Engineer: The target is the ribosomal subunit interface protein from Candidatus Curtissbacteria, and the binder is a nanobody, with both chains numbered sequentially.
Target sequence: MKVSITAIHLKEFPKAKEYAQSKIESLAKYHPHLEAVNVRLIGKKSHRGQEQDYYCELIIHIPKHRIEILDSERAINKAIDKAIERAKKTLVRYKEKGISKKHKAAIRAKTVRRI
Starting binder sequence: QVQLQESGGGLVQAGGSLRLSCAASGSVSSIFAMGWYRQAPGKQRELVAHSTSSGYLNYADSVKGRFTISRDNAKNTVYLQMNSLKPEDTAVYYCNAFRFDSSGPVVDYWGQGTQVTVSS

Predicted complex (target, then binder):
């Protein structure tokens, strides 16, 4: 399994990256042929009178499918947890149904906020 | 509040071994990861190894295969076994622990550091 983790506007990226890496390793047990996980961690730049939001984008590759998830929370570790939980559920669904269906790879998380 | 106590540094010849220990006390239940950074003279502090509460191990490329981190969760202690030491490993080694604050920021805790000197 190949893992790529990048960030946009995230001051504490090295430790957020380590958190994401530890959670991504748990995904492999939910699908036998997990090929790649690409992660993008996004921090909100402004906090003047507003609460800061954090986003976690996952792009997951299994044979013949590409799964896209985007989740947000008020803390980066919570955004990662939320995205990972949805990834787990989606991977289990593909595994259990034995989906040979070509186009389920485009399952997407609902976009909640833009930066 | 978390306090970190390091031990095990010293002087060793190239090819030798050392074992570092770091014990955490205080509010330890929220700690996500523990391990070591190091800082050589004139260089930036760099990660050496972390062990996370989930069991994920993160190593710097320069130490992979030579250093082994392990964790005893019952004692809130991590160990760094350093084998095949090179002069380039000479640095002050700082124990580090971190958690995430509920609002998002990382909270770091640092030990006072222990000197490791590897002679050629």
């Amino acid at each position: 399994m190949k893992v790529s983790i990048t960030a946009i506007h995230l001051k504490e990226f090295p430790k957020a990256k380590e958190y994401a890496q530890s959670k991504i390793e748990s995904l492999a047990k939910y699908h036998p042929h997990l090929e790649a996980v690409n992660v993008r961690l996004i921090g909100k730049k402004s906090h003047r009178g507003q609460e800061q939001d954090y986003y976690c984008e996952l792009i997951i590759h299994i044979p013949k499918h590409r799964i896209e998830i985007l989740d947000s929370e008020r803390a980066i570790n919570k955004a990662i947890d939320k995205a990972i939980e949805r990834a787990k559920k989606t991977l289990v669904r593909y595994k259990e149904k034995g989906i040979s269906k070509k186009h389920k790879a485009a399952i997407r998380a609902k976009t909640v906020r833009r930066i | 509040q978390v306090q970190l106590q390091e031990s095990g540094g010293g002087l060793v010849q190239a090819g030798g071994s050392l074992r570092l220990s770091c014990a955490a006390s205080g509010s330890v239940s929220s700690i996500f990861a523990m391990g070591w950074y190091r800082q050589a003279p004139g260089k930036q502090r760099e990660l050496v190894a972390h062990s996370t509460s989930s069991g994920y191990l993160n190593y710097a490329d320069s130490v992979k295969g030579r250093f082994t981190i392990s964790r005893d969760n019952a004692k809130n202690t991590v160990y760094l076994q350093m084998n095949s030491l090179k002069p380039e490993d000479t640095a002050v080694y700082y124990c580090n622990a971190f958690r995430f604050d509920s609002s998002g920021p990382v909270v770091d805790y640092w030990g006072q550091g222990t000197q490791v000197t590897v002679s050629s």

Analyst: Every structure and every outcome we discuss is computed; none of it has been measured in an experiment.

Engineer: The starting design is our first reference. Take Y56N, in CDR2. Tyr56 lies against Gln21, Ser22 and Glu25 on a target helix. Can the Y56N variant out-bind the reference in the predictions?

Analyst: No, it is predicted to fall short, so the reference stays. The model gives no placement of Asn56 that we can trust. A plausible reason is that asparagine is smaller and has no aromatic ring to cover those three residues.

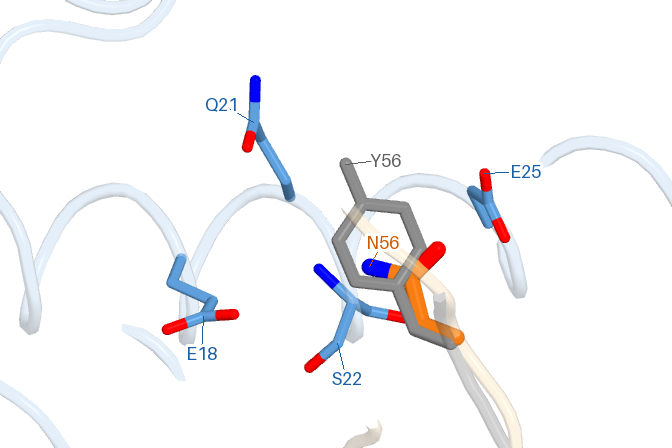
Y56N laid onto the earlier design's pose, with the old side chain in gray, the new one in orange and target residues Glu18, Gln21, Ser22 and Glu25 in blue. The close-ups each come from a single predicted structure, whose polar contacts are dashed; the description keeps to bonds found in a majority of the models.

Engineer: Next is F98Y, in CDR3. Phe98 packs against the target's Lys15 and Glu18. I'd like to know whether F98Y improves the predicted affinity.

Analyst: Yes, predicted affinity improves by a large margin, and F98Y is carried forward. Tyr98 keeps both contacts and adds a hydrogen bond to Glu18. The likely reason is its hydroxyl, which gives the acidic Glu18 a polar partner that phenylalanine lacks. Nearby, Tyr56 now also reaches Glu18, while Asn58 keeps only its hydrogen bond there. Phe100 loses Ile76, and the backbone of Val106 loses its hydrogen bond to Glu12.

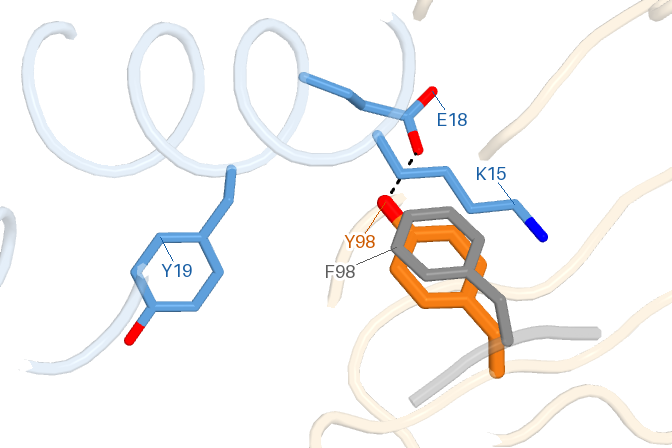
F98Y beside target residues Lys15, Glu18 and Tyr19.

Engineer: With Tyr98 in the reference, the next step makes three mutations: F32D and A33P in CDR1, and F100G in CDR3. Phe32 covers the target's Tyr19 and Ser22, Ala33 only grazes Glu18, and Phe100 sits on Tyr19 and Asn77. Do we lose predicted affinity?

Analyst: Yes, it is predicted to fall far, and the reference stays. None of the three new residues has a dependable position. Two aromatic side chains that met Tyr19 are gone, which probably matters, but the step cannot divide the loss among the three mutations.

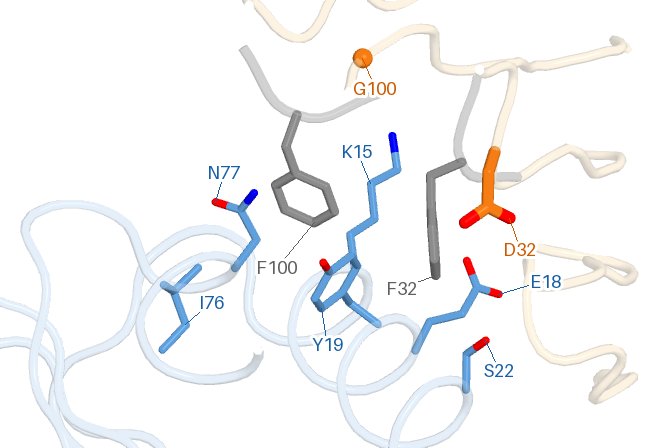
F32D and F100G laid onto the earlier design's pose, with target residues Lys15, Glu18, Tyr19, Ser22, Ile76 and Asn77.

Engineer: Back to position 56, with Y56R. In the reference, Tyr56 touches Glu18, Gln21, Ser22 and Glu25. Arginine would bring a positive charge near two acidic residues. How does the variant compare in predicted binding?

Analyst: It is predicted to bind far worse than the reference, which stays. Again the model offers no reliable placement for the new side chain. Opposite charge does not seem to make up for the lost aromatic ring, which is also missing in Y56N.

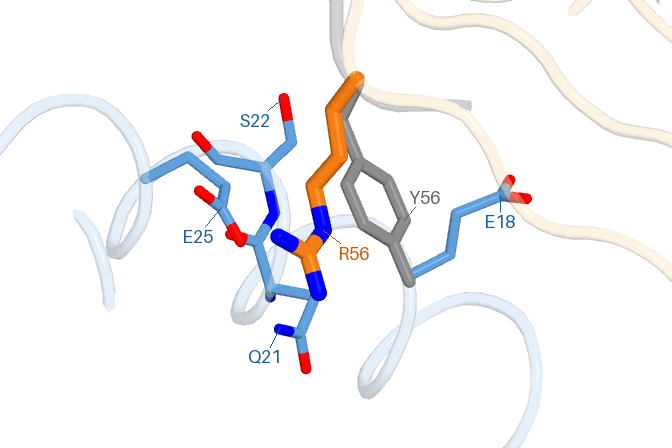
Y56R laid onto the earlier design's pose, with target residues Glu18, Gln21, Ser22 and Glu25.

Engineer: Now N58R, also in CDR2. Asn58 hydrogen-bonds to the target's Glu18. Can the N58R variant out-bind the reference, as modelled?

Analyst: No, it is predicted to fall well short, and the reference stays. Arg58 only grazes Pro14 and Glu18, and the hydrogen bond to Glu18 is gone. Thr52 also loses its hydrogen bond to Ser22. Arginine may simply be too bulky for this spot, despite a charge that should suit glutamate.

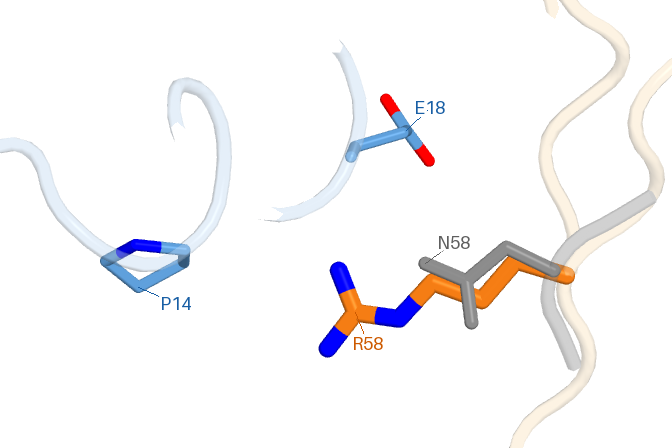
N58R beside target residues Pro14 and Glu18.

Engineer: The next step combines S53R in CDR2 with Y98F and V106I in CDR3. Ser53 has no steady contact with the target. Tyr98 packs on Lys15 and Glu18 and hydrogen-bonds to Glu18, and Val106 rests on Lys15. Does the set improve predicted affinity?

Analyst: No, predicted affinity drops sharply, and the reference stays. No new side chain settles into a position worth trusting. Y98F removes the hydroxyl that came with the gain at F98Y, so it may contribute, but S53R and V106I are not separated from it.

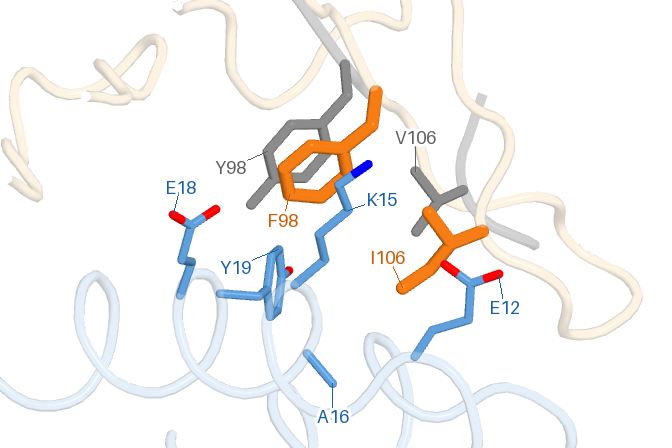
Y98F and V106I beside target residues Glu12, Lys15, Ala16, Glu18 and Tyr19.

Engineer: Consider T52I alone. Thr52, in CDR2, packs on the target's Glu18 and Ser22 and hydrogen-bonds to Ser22. If we make T52I, do we lose predicted affinity?

Analyst: Yes, a great deal of it is predicted to go, so the reference stays. Ile52 keeps Glu18 but loses Ser22 altogether. The likely cause is that isoleucine has no hydroxyl to hydrogen-bond with. The neighbors shift as well: Ser54 loses one of its hydrogen bonds to Ser22, Tyr56 and Tyr98 no longer pack on Glu18, and Asn58 now does.

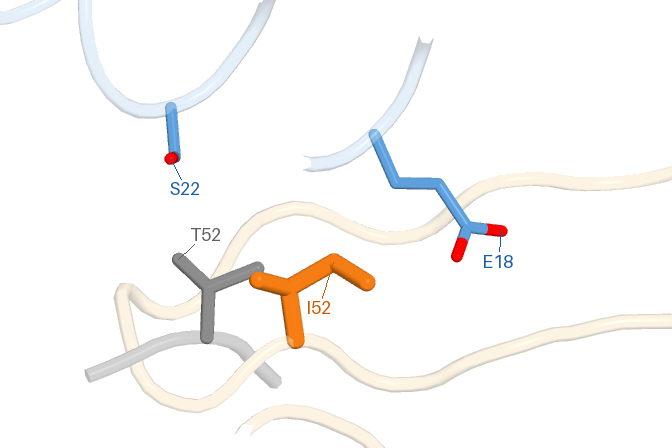
T52I beside target residues Glu18 and Ser22.

Engineer: Next door is S54T. Ser54 hydrogen-bonds to both the backbone and the side chain of the target's Ser22. How does the S54T variant compare with the reference in predicted binding?

Analyst: It is predicted to bind better, and S54T is carried forward. Thr54 keeps the hydrogen bond to the backbone of Ser22 but not the one to its side chain. These contacts don't explain the gain, since the list gets shorter.

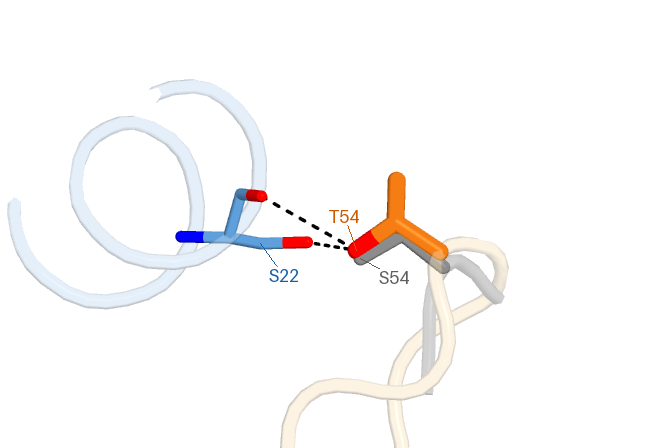
S54T beside target residue Ser22.

Engineer: The reference now holds Tyr98 and Thr54. The next step makes Y56F, Y98F and V106A. Tyr56 touches Glu18, Gln21, Ser22 and Glu25. Tyr98 packs on Lys15 and Glu18 with a hydrogen bond to Glu18, and Val106 packs on Glu12 and Lys15. Can this triple variant out-bind the reference by prediction?

Analyst: No, it is predicted to fall far short, and the reference stays. All three new side chains lack a trustworthy placement. Losing the Tyr98 hydroxyl and trimming Val106 to alanine could each hurt, but this step alone cannot say which mutation is to blame.

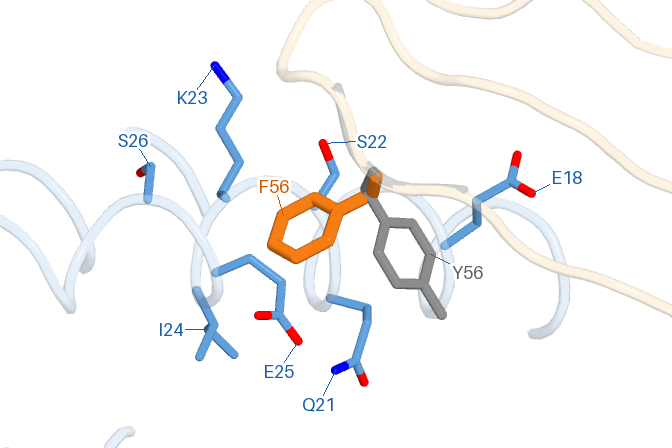
Y56F laid onto the earlier design's pose, with target residues Glu18, Gln21, Ser22, Lys23, Ile24, Glu25 and Ser26.

Engineer: Three CDR3 mutations come next: Y98W, F100Y and P105D. Tyr98 has the contacts just described, Phe100 packs on the target's Tyr19 and Asn77, and Pro105 has no steady contact. Is predicted affinity improved?

Analyst: Yes, it improves, and all three are carried forward. Trp98 packs on Lys15 and Tyr19 and still hydrogen-bonds to Glu18. Tyr100 keeps Tyr19 and Asn77 and adds Ile76, while Asp105 has no steady contact. Phe32 gains Glu18 and Tyr56 loses it. Broader aromatic contact is a reasonable explanation, though the three mutations share the credit for now.

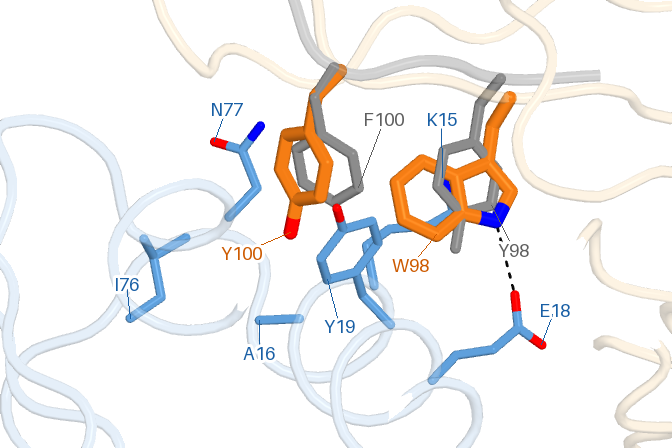
Y98W and F100Y beside target residues Lys15, Ala16, Glu18, Tyr19, Ile76 and Asn77.

Engineer: Then W98Y can test position 98 by itself. Trp98 packs on Lys15 and Tyr19 and hydrogen-bonds to Glu18. If we put tyrosine back, do we lose predicted affinity?

Analyst: Yes, predicted affinity falls, so Trp98 stays. Tyr98 keeps Lys15 and the hydrogen bond to Glu18 but loses Tyr19, probably because its ring system is smaller. Tyr100 also loses Ile76, though Thr54 gains packing on Ser22. Tryptophan is therefore favored here in its own right, at least alongside Tyr100 and Asp105.

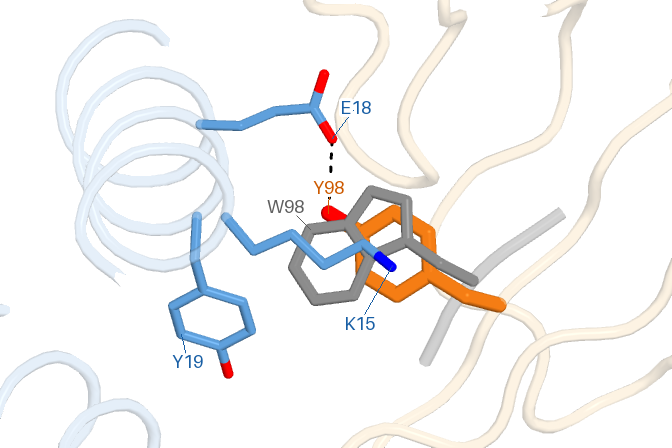
W98Y beside target residues Lys15, Glu18 and Tyr19.

Engineer: The next step joins A33K in CDR1 to Y100N and V106N in CDR3. Ala33 grazes Glu18, Tyr100 packs on Tyr19, Ile76 and Asn77, and Val106 packs on Glu12 and Lys15. How does it compare in predicted binding?

Analyst: It is predicted to bind far worse than the reference, which stays. The model cannot place any of the new residues with confidence. Swapping an aromatic and a greasy side chain for two polar asparagines probably costs packing, but the share owed to A33K is unknown.

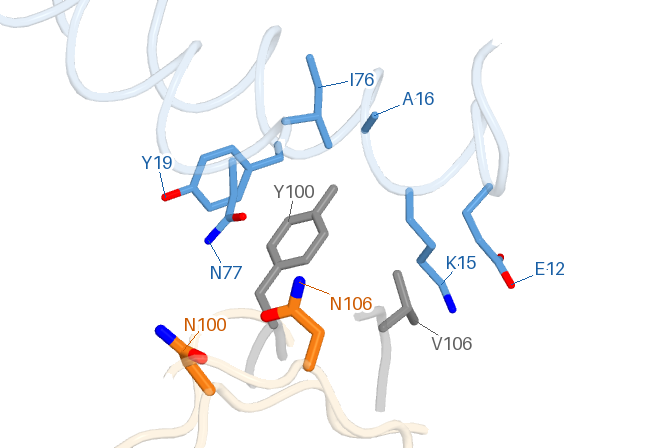
Y100N and V106N laid onto the earlier design's pose, with target residues Glu12, Lys15, Ala16, Tyr19, Ile76 and Asn77.

Engineer: S103F is a single CDR3 mutation. Ser103 only grazes Ala75, in a target loop. Can the S103F variant out-bind the reference in the model?

Analyst: No, it is predicted to tie, and the reference stays. Phe103 also does no more than graze Ala75. An added aromatic ring seems to bring little when it finds no surface to cover.

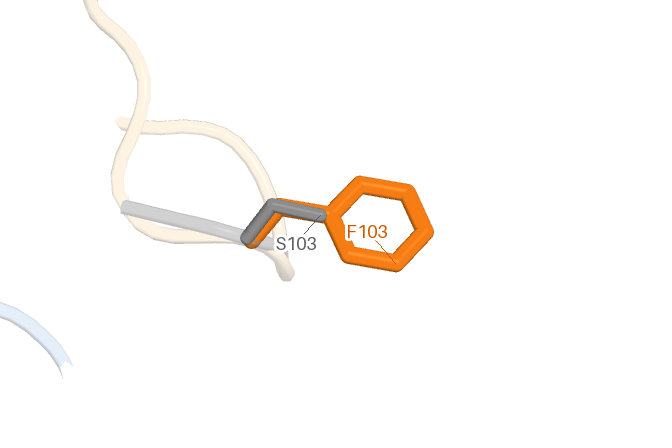
S103F, with no target residue close enough to be drawn.

Engineer: Now H50N, in CDR2. His50 hydrogen-bonds to the target's Glu18 and packs against it. Does asparagine improve predicted affinity?

Analyst: No, predicted affinity drops, and His50 stays. Asn50 keeps the hydrogen bond but loses the packing, plausibly because it is smaller and has no ring. Trp98 shifts too, gaining packing on Glu18 while losing its hydrogen bond there.

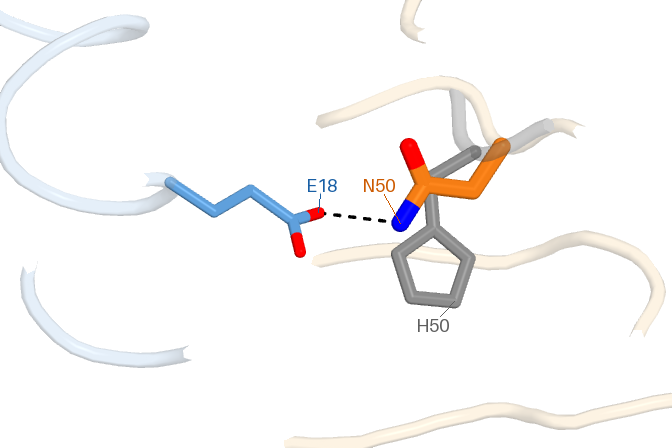
H50N beside target residue Glu18.

Engineer: Y56F now comes up without companions. Tyr56 packs on Gln21, Ser22 and Glu25. If we remove only its hydroxyl, do we lose predicted affinity?

Analyst: No, it is predicted to hold about level, and the reference stays. Phe56 touches the same three residues. This suggests that the ring matters at position 56 and the hydroxyl hardly at all, which fits the losses with asparagine and arginine.

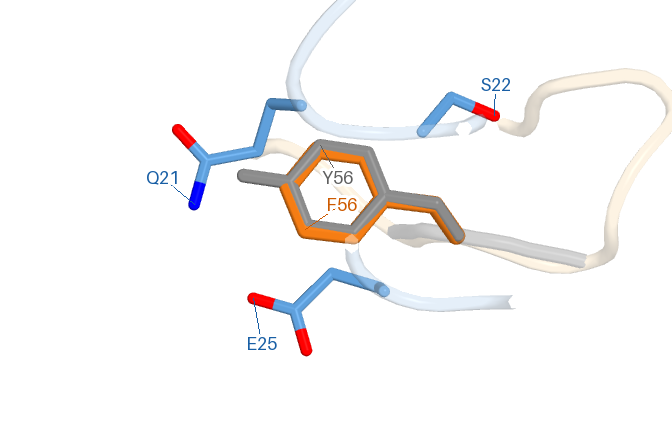
Y56F beside target residues Gln21, Ser22 and Glu25.

Engineer: One more triple: F32K in CDR1, H50N in CDR2 and V106H in CDR3. Phe32 packs on Glu18, Tyr19 and Ser22, His50 bonds to and packs on Glu18, and Val106 packs on Glu12 and Lys15. Following these mutations, how does predicted binding compare?

Analyst: It is predicted to be far worse than the reference, which stays. The binder settles in a different pose: Lys32 grazes Leu70, Asn50 hydrogen-bonds to Glu68, and His106 hydrogen-bonds to the backbone of Glu68. H50N is unfavorable alone, so it may contribute, but the parts played by F32K and V106H remain unresolved.

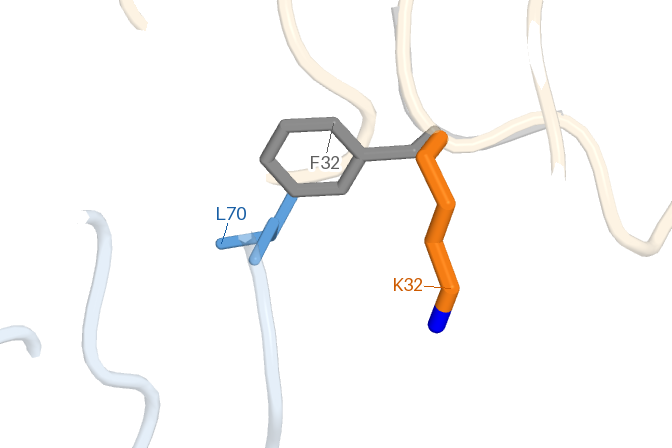
F32K, with the old binder laid onto the new pose and target residue Leu70 shown.

Engineer: Which design is the overall best, then?

Analyst: It is the reference that carries S54T, F98W, F100Y and P105D relative to the start. It is predicted to bind far better than the starting design.
Final binder sequence: QVQLQESGGGLVQAGGSLRLSCAASGSVSSIFAMGWYRQAPGKQRELVAHSTSTGYLNYADSVKGRFTISRDNAKNTVYLQMNSLKPEDTAVYYCNAWRYDSSGDVVDYWGQGTQVTVSS

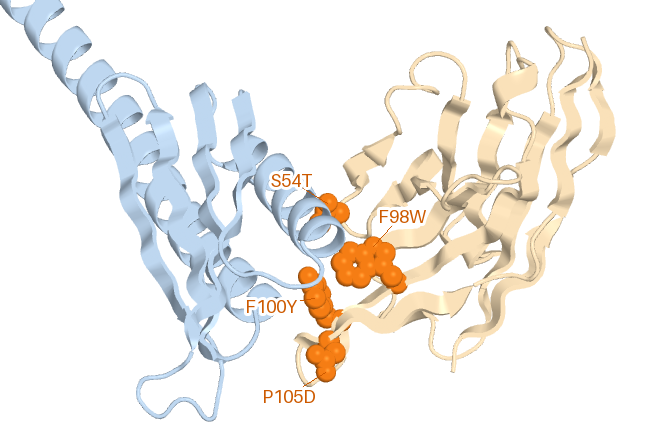
The whole final complex, with the target in pale blue, the binder in pale orange and the side chains that differ from the start as orange spheres.

Engineer: What does this target want from a binder?

Analyst: The predictions favor a binder that gathers around the target's Glu18 and covers the helix beside it. Position 98 should be a large aromatic that can also hydrogen-bond to Glu18: tyrosine is favored over phenylalanine, and tryptophan over tyrosine. His50 and Asn58 also serve Glu18, and neither asparagine at 50 nor arginine at 58 is an adequate substitute.

Around Ser22, keep a hydroxyl at position 52 and prefer threonine to serine at 54, though the reason for that second preference is unclear. Position 56 needs an aromatic ring, and either tyrosine or phenylalanine will do.

Aromatics at 32 and 100 cover Tyr19, with Tyr100 also reaching Ile76 and Asn77. Val106 packs on Glu12 and Lys15. Keeping all three is sensible, but they were changed only in combinations, so their individual weight is uncertain. Asp108 forms a salt bridge with Lys15 and was never varied.

Above all, avoid trading these rings for small polar or charged side chains, and don't count on a positive charge near glutamate to repay lost shape and packing.